# Side-chain changes in a minibinder against SecB

The starting design is a 65-residue minibinder that rests its second strand and first helix against the protein-export protein SecB, from Gammaproteobacteria. All structures and binding outcomes here are computational estimates, and none has been measured.

Target sequence: MAEQNKADTESATAQAAAKAATQADATQQFKIQRVYLKDVSYESPKSPSVFLGKANWQPNLSLQLNTESFKYPDDIFEVVLTVSATVKLEEEIAYLVEIKQAGLFLVKGLEPGRLGQMLGSFCPNLLFPFAREEIATLVQKGGFPQLLLDPVNFDALYAQHVEAAKQNAPAPETPQ

Starting design: GRRRYRYEAYFRINGEEPEHVAIAEADSLIPPELVLEALRHYQALKHGVDPSAVTLVRVRGEELQ

Predicted structure:
């Protein structure tokens, strides 16, 4: 009884833990409440003269990404992905576009470090396709060849921000 | 407003039992594949494993009223 009780207790404990995990998962541990554009800007400072030249289209793209998150009551977080693209022909800016793509997320049941990974890497990764599509649309409407951004490795970016925070001891509200 | 969906997704960790359910809600703007990817990563983070160790077994979606 004692040895079988221990094995039975461990099996029952494992089953109880699995059932509890299933019940916790069934209570909505991750919710995407809303995805929305928080800010949109587009400038084409050399139009129309940029269209009147006969130079070949050989653009130089500068891309900048920034991620911020803000905590609200009840395990709700706003994650804001800022994507800034500047395209130059030689030394002149053809266009500038900036998108702040936001999402409101409920995230429960993660340890703080893992929560940081979710908010600082995965949530921005989820938002990126929306920003990418909006940028492509705005650029096309601006009269330029479509700009389709390549996928971004947000895990790598987040890992870099975490390492920088350890070395420089900054105290950001969220990993960037 | 926009239609909202509830997803019940069932995963195995390292191909082993038990199955782990993850629940999400999202509006129709969010492609289902992104929601399922989010749940897979959530499970990976929750269980401390690489996302490649989390395998979707089945999913059930329903529209919320």
């Amino acid at each position: 009884m004692a040895e079988q009780n221990k094995a039975d207790t461990e099996s029952a404990t494992a089953q109880a833990a699995a059932k509890a995990a299933t019940q916790a998962d069934a209570t909505q541990q991750f919710k995407i409440q809303r995805v929305y554009l928080k800010d949109v800007s587009y400038e084409s400072p050399k139009s129309p003269s940029v269209f009147l030249g006969k130079a070949n289209w050989q653009p130089n793209l500068s891309l900048q990404l920034n991620t911020e998150s803000f905590k609200y009551p009840d395990d709700i977080f706003e994650v804001v992905l800022t994507v800034s693209a500047t395209v130059k022909l030689e030394e002149e800016i053809a266009y500038l576009v900036e998108i702040k793509q936001a999402g409101l997320f409920l995230v429960k049941g993660l340890e703080p470090g893992r929560l940081g990974q979710m908010l600082g890497s995965f949530c921005p990764n989820l938002l990126f396709p929306f920003a990418r599509e909006e940028i492509a649309t705005l650029v096309q409407k601006g009269g330029f060849p479509q700009l389709l951004l390549d996928p971004v490795n947000f895990d790598a970016l987040y890992a870099q921000h975490v390492e920088a925070a350890k070395q420089n001891a900054p105290a950001p509200e969220t990993p960037q | 407003g926009r239609r909202r969906y509830r997803y019940e997704a069932y995963f195995r960790i390292n191909g082993e039992e038990p199955e782990h359910v993850a629940i999400a809600e999202a509006d129709s703007l969010i492609p289902p594949e992104l929601v399922l990817e989010a749940l897979r990563h959530y499970q990976a983070l929750k269980h401390g494993v690489d996302p490649s160790a989390v395998t979707l077994v089945r999913v059930r979606g329903e529209e919320l009223q």

The binder's second strand pairs with a target strand through a backbone hydrogen bond to SecB I32. Its helix lies across SecB F30, L110, M118 and F122, and the connecting loop reaches SecB F130. Each step alters the incumbent, the best design so far.

## 1. H41→V

With H41→V in the binder's helix, the modelled interaction is essentially unchanged. Valine packs against SecB F122 as histidine does, suggesting that this contact does not require a ring. The starting design remains the incumbent.

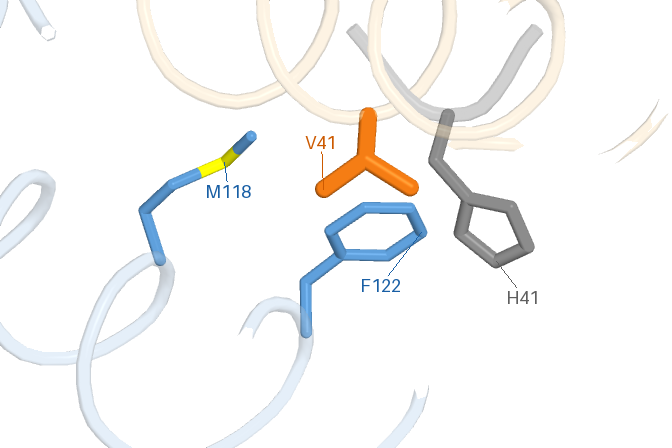
H41→V near SecB M118 and F122, with the old side chain gray, the new one orange and target residues blue. Dashes in these pictures mark polar contacts in a single prediction; the text counts only contacts that most of the models share.

## 2. H20→Y and G61→V

Changing H20→Y in the second strand and G61→V in the third strengthens the modelled interaction, and both carry forward. Neither original residue has a steady target contact. Afterwards, Y20 only grazes SecB A21, V61 makes no lasting contact, and binder L39 leaves SecB F30. Valine suits strands better than glycine, but the contacts neither explain the gain nor assign it to one change.

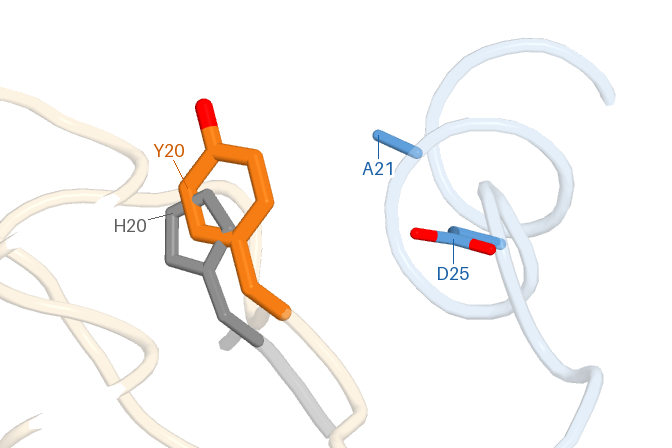
H20→Y near SecB A21 and D25.

## 3. I30→L

I30→L, in the connecting loop, makes the modelled interaction weaker and is discarded. Isoleucine nestles against SecB I32, V35 and F130, whereas the leucine variant cannot be placed reliably. The two are equally large, so branching may matter here.

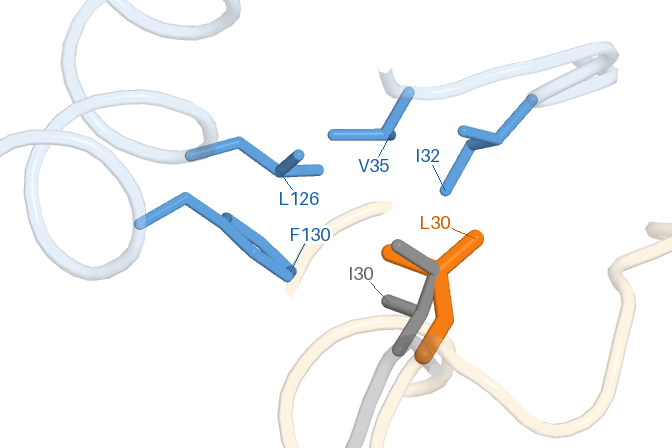
I30→L near SecB I32, V35, L126 and F130.

## 4. K46→L and H47→Q

The modelled interaction gets stronger with the helix changes K46→L and H47→Q, which both join the incumbent. Lysine touches SecB L110 and forms a salt bridge with SecB D25; leucine gives up the bridge and packs against SecB Q28, G109 and L110. Position 47 only brushes SecB R114 either way. Binder Y42 also gains packing on SecB F30 and a hydrogen bond to the target's Q29 backbone. Better nonpolar packing is a plausible cause, though neither change is tested alone.

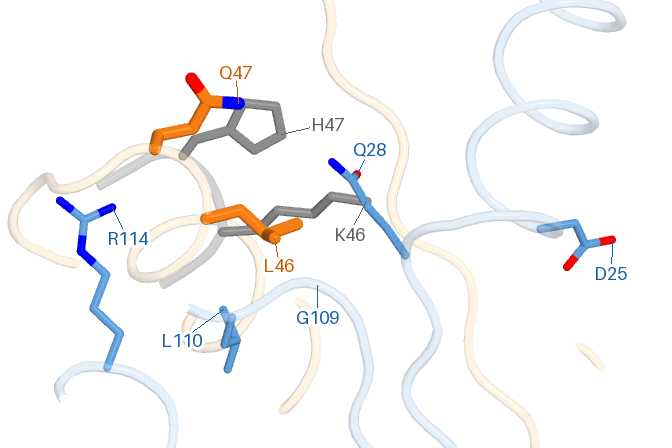
K46→L and H47→Q near SecB D25, Q28, G109, L110 and R114.

## 5. V35→T and A38→D

Together, V35→T and A38→D in the helix leave the modelled interaction much weaker, and both are dropped. In the incumbent, V35 skims SecB I32 and A38 sits against SecB F30 and F122. The variant has no dependable placement. Burying a charge between aromatic rings is probably costly, but the polar threonine may contribute too.

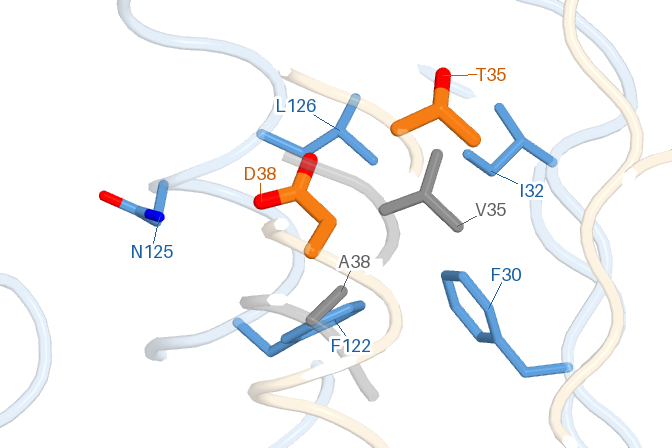
A38→D and V35→T near SecB F30, I32, F122, N125 and L126.

## 6. L34→I and Y42→F

L34→I and Y42→F, also in the helix, sharply weaken the modelled interaction and are not kept. L34 lightly touches SecB F122 and L126. Y42 packs against SecB Q28, Q29, F30 and L110, and hydrogen-bonds to the target backbone at Q29 and K108. The variant's position is uncertain. Phenylalanine lacks the hydrogen-bonding hydroxyl and isoleucine is less suited to helices, so either could be responsible.

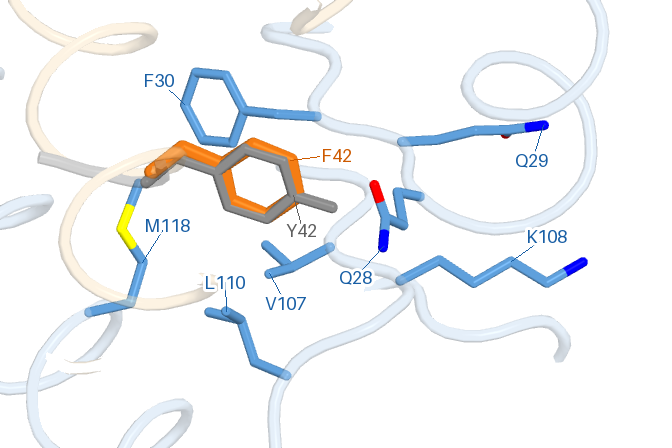
Y42→F near SecB Q28, Q29, F30, V107, K108, L110 and M118.

## 7. R2→F and A24→V

A weaker modelled interaction follows R2→F near the N terminus and A24→V in the second strand, so the incumbent stands. Phenylalanine removes a like-charge encounter with SecB R34 but finds no steady partner. Valine adds SecB K31 to alanine's contact with SecB F30, yet binder I23 loses its backbone hydrogen bond to that phenylalanine. Extra bulk may disturb strand pairing, although the two changes are not separated.

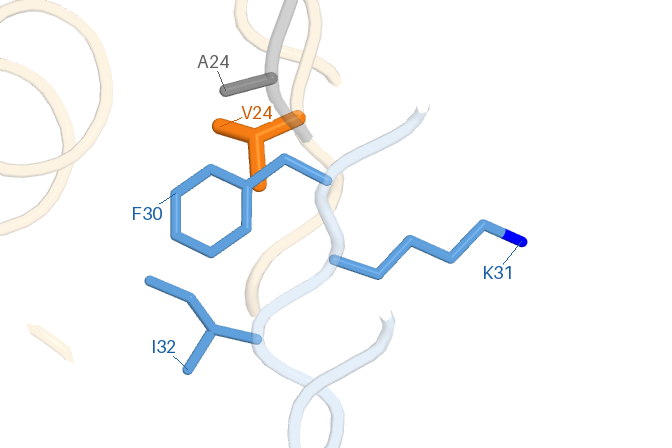
A24→V near SecB F30, K31 and I32.

## 8. A24→L

A24→L alone makes the modelled interaction far weaker and is rejected. Alanine's methyl group lies against SecB F30, while the leucine variant yields no trustworthy arrangement. The site appears to favor a small side chain.

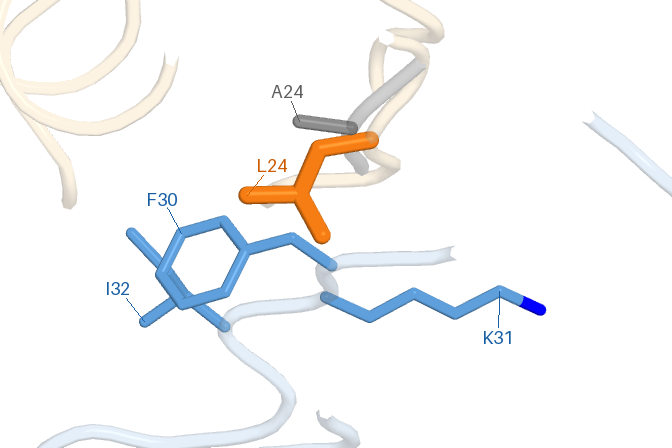
A24→L laid onto the earlier design's pose, near SecB F30, K31 and I32.

## 9. A26→Q

With A26→Q in the second strand, the modelled interaction weakens, and alanine stays. Alanine packs against SecB I32, which glutamine scarcely reaches. Binder R4 loses its hydrogen bond to that residue's backbone, and binder L29 and L45 lose SecB F130 and Q117, respectively. A long polar side chain seems ill suited to this nonpolar spot.

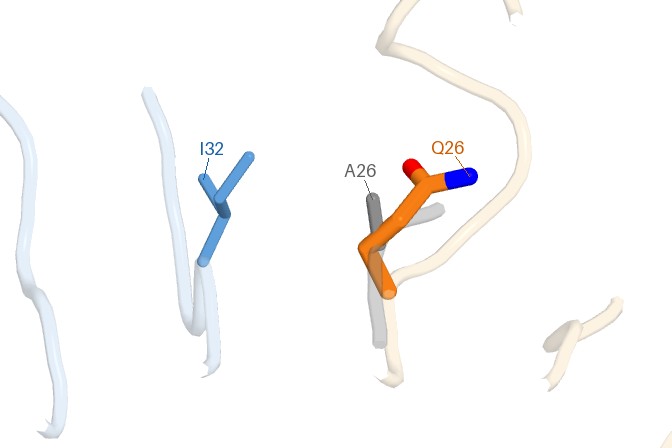
A26→Q beside SecB I32.

## 10. I23→T

I23→T, in the same strand, strengthens the modelled interaction and is adopted. Isoleucine packs against SecB D25 and forms a backbone hydrogen bond with SecB F30; threonine only grazes both, while binder P18 gains contact with SecB A17. A smaller polar group may be more comfortable near aspartate, but the contacts offer no clear explanation.

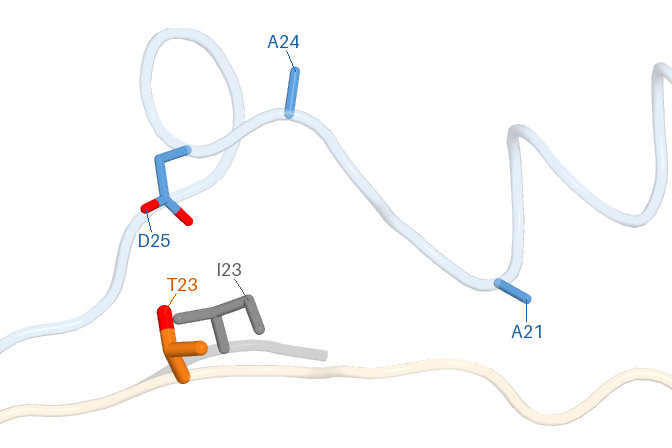
I23→T near SecB A21, A24 and D25.

## 11. E25→I

The modelled interaction becomes much weaker with E25→I in the second strand, and glutamate is retained. Isoleucine preserves packing on SecB K31 and backbone pairing with SecB I32, but cannot form the salt bridge to that lysine. Binder R4 also loses its hydrogen bond to SecB I32, and binder P18 leaves SecB A17. The charge pair probably helps secure the strand.

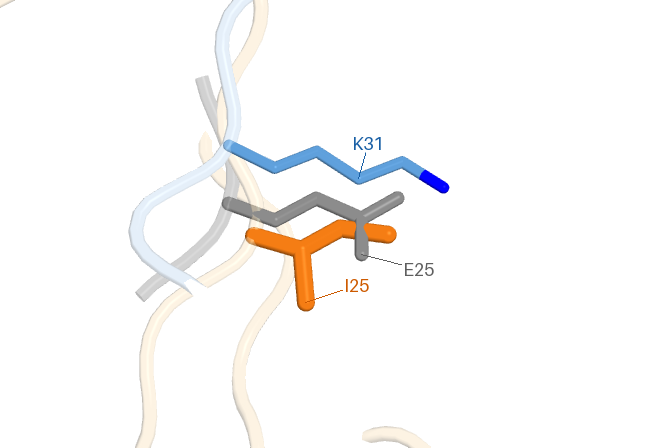
E25→I beside SecB K31.

## 12. E25→D and I30→L

Combining E25→D in the strand with I30→L in the loop greatly weakens the modelled interaction; neither carries forward. Aspartate keeps the backbone pairing but loses both packing and salt bridge with SecB K31, presumably because it is too short. The same R4 and P18 contacts vanish as in step 11. Leucine adds SecB F130 to isoleucine's contacts with SecB I32 and V35, but its poor showing in step 3 means it may share the blame.

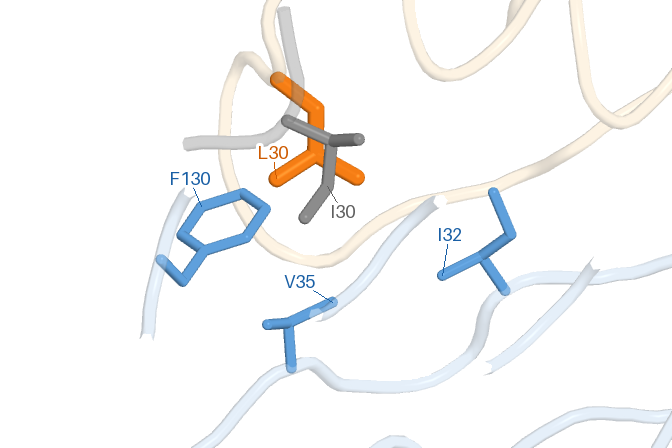
I30→L near SecB I32, V35 and F130.

## 13. L45→I

L45→I in the helix gives a far weaker modelled interaction and is set aside. Leucine fits among SecB L110, R114, Q117 and M118, and its backbone hydrogen-bonds to the arginine. No convincing placement emerges for the variant. Branching closer to the backbone may spoil the fit or strain the helix.

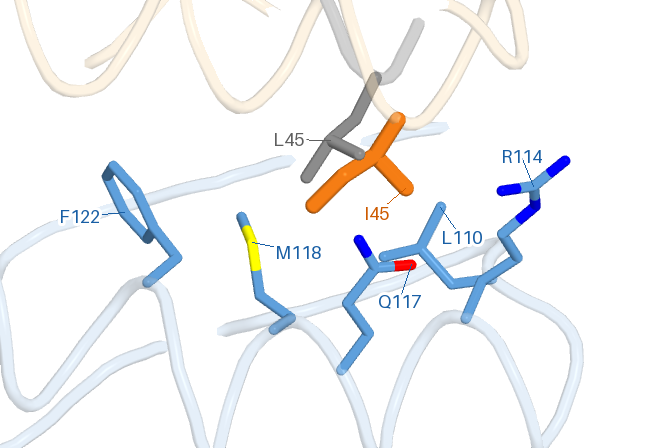
L45→I near SecB L110, R114, Q117, M118 and F122.

## 14. Q43→F

With Q43→F in the helix, the modelled interaction gets much stronger, and the variant becomes the incumbent. Neither side chain contacts the target steadily. Elsewhere, binder L34 gains packing on SecB L126 and P129, and binder V35 on SecB I32, while binder P18 leaves SecB A17. The effect looks indirect, perhaps through better seating of the helix.

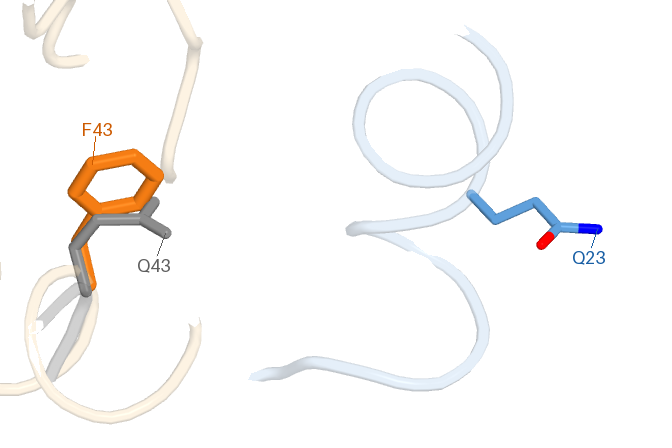
Q43→F near SecB Q23.

## 15. A24→Y and A26→Y

A24→Y and A26→Y in the second strand weaken the modelled interaction severely, and both are discarded. The alanines rest against SecB F30 and I32, respectively, whereas the variant has no reliable docked position. Crowding is likely, though either tyrosine could cause it.

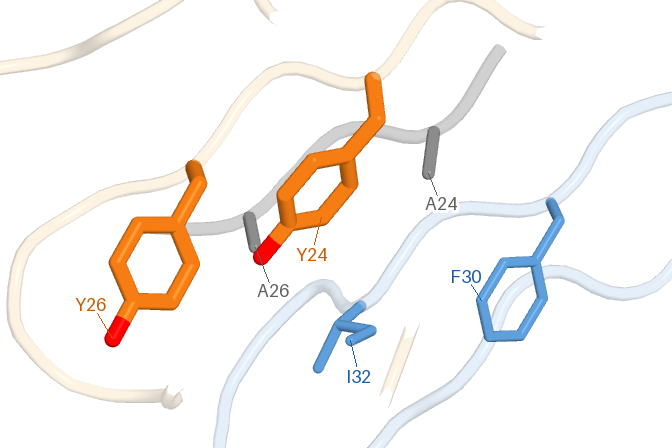
A24→Y and A26→Y laid onto the earlier design's pose, near SecB F30 and I32.

## 16. A24→L

On the current incumbent, A24→L makes the modelled interaction much weaker, as in step 8, and is dropped. Leucine adds SecB I32 to alanine's contact with SecB F30, and binder E37 and A38 gain SecB F122. However, binder I30, L34 and V35 lose SecB F130, L126 and I32, respectively. The larger side chain seems to fit only by displacing neighboring packing.

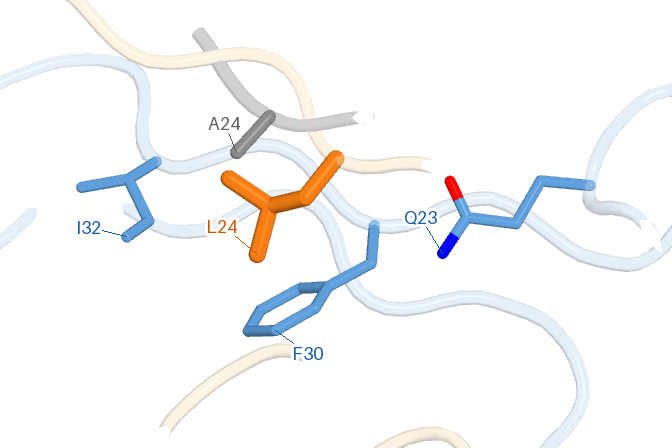
A24→L near SecB Q23, F30 and I32.

## The final design and what SecB favors

The best design comes from step 14 and carries H20→Y, I23→T, Q43→F, K46→L, H47→Q and G61→V. Its modelled interaction is far stronger than the starting design's, and its interface is predicted with confidence.

Final design: GRRRYRYEAYFRINGEEPEYVATAEADSLIPPELVLEALRHYFALLQGVDPSAVTLVRVRVEELQ

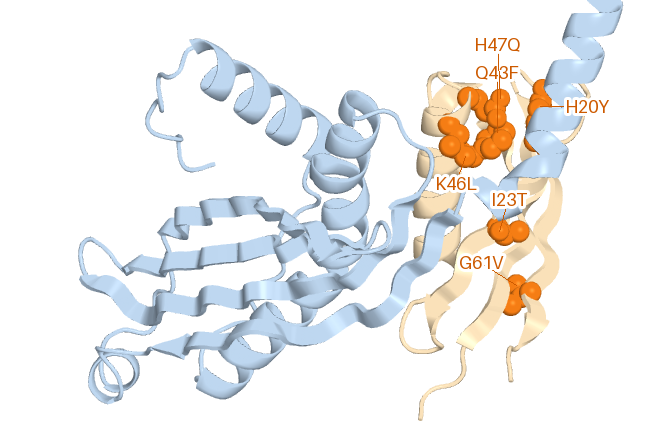
The whole final complex, with SecB pale blue, the binder pale orange and side chains that differ from the start as orange spheres.

The predictions favor a closely paired strand, with small side chains at binder positions 24 and 26 against SecB F30 and I32. Between them, glutamate at 25 has the charge and reach to engage SecB K31, while binder R4 hydrogen-bonds to the target backbone. The loop prefers isoleucine at 30.

On the helix, the predictions favor leucine at binder position 45, beside SecB L110 and M118, and accept histidine or valine at 41. Support for binder L34, A38, the hydrogen-bonding Y42 and L46 is less direct, coming from paired changes. Binder T23 and F43 help despite little or no target contact.

The computed outcomes argue against bulk at binder positions 24 and 26, losing the salt bridge at 25, and swapping leucine and isoleucine at 30 or 45. More tentatively, they discourage adding charge against SecB's aromatic patch.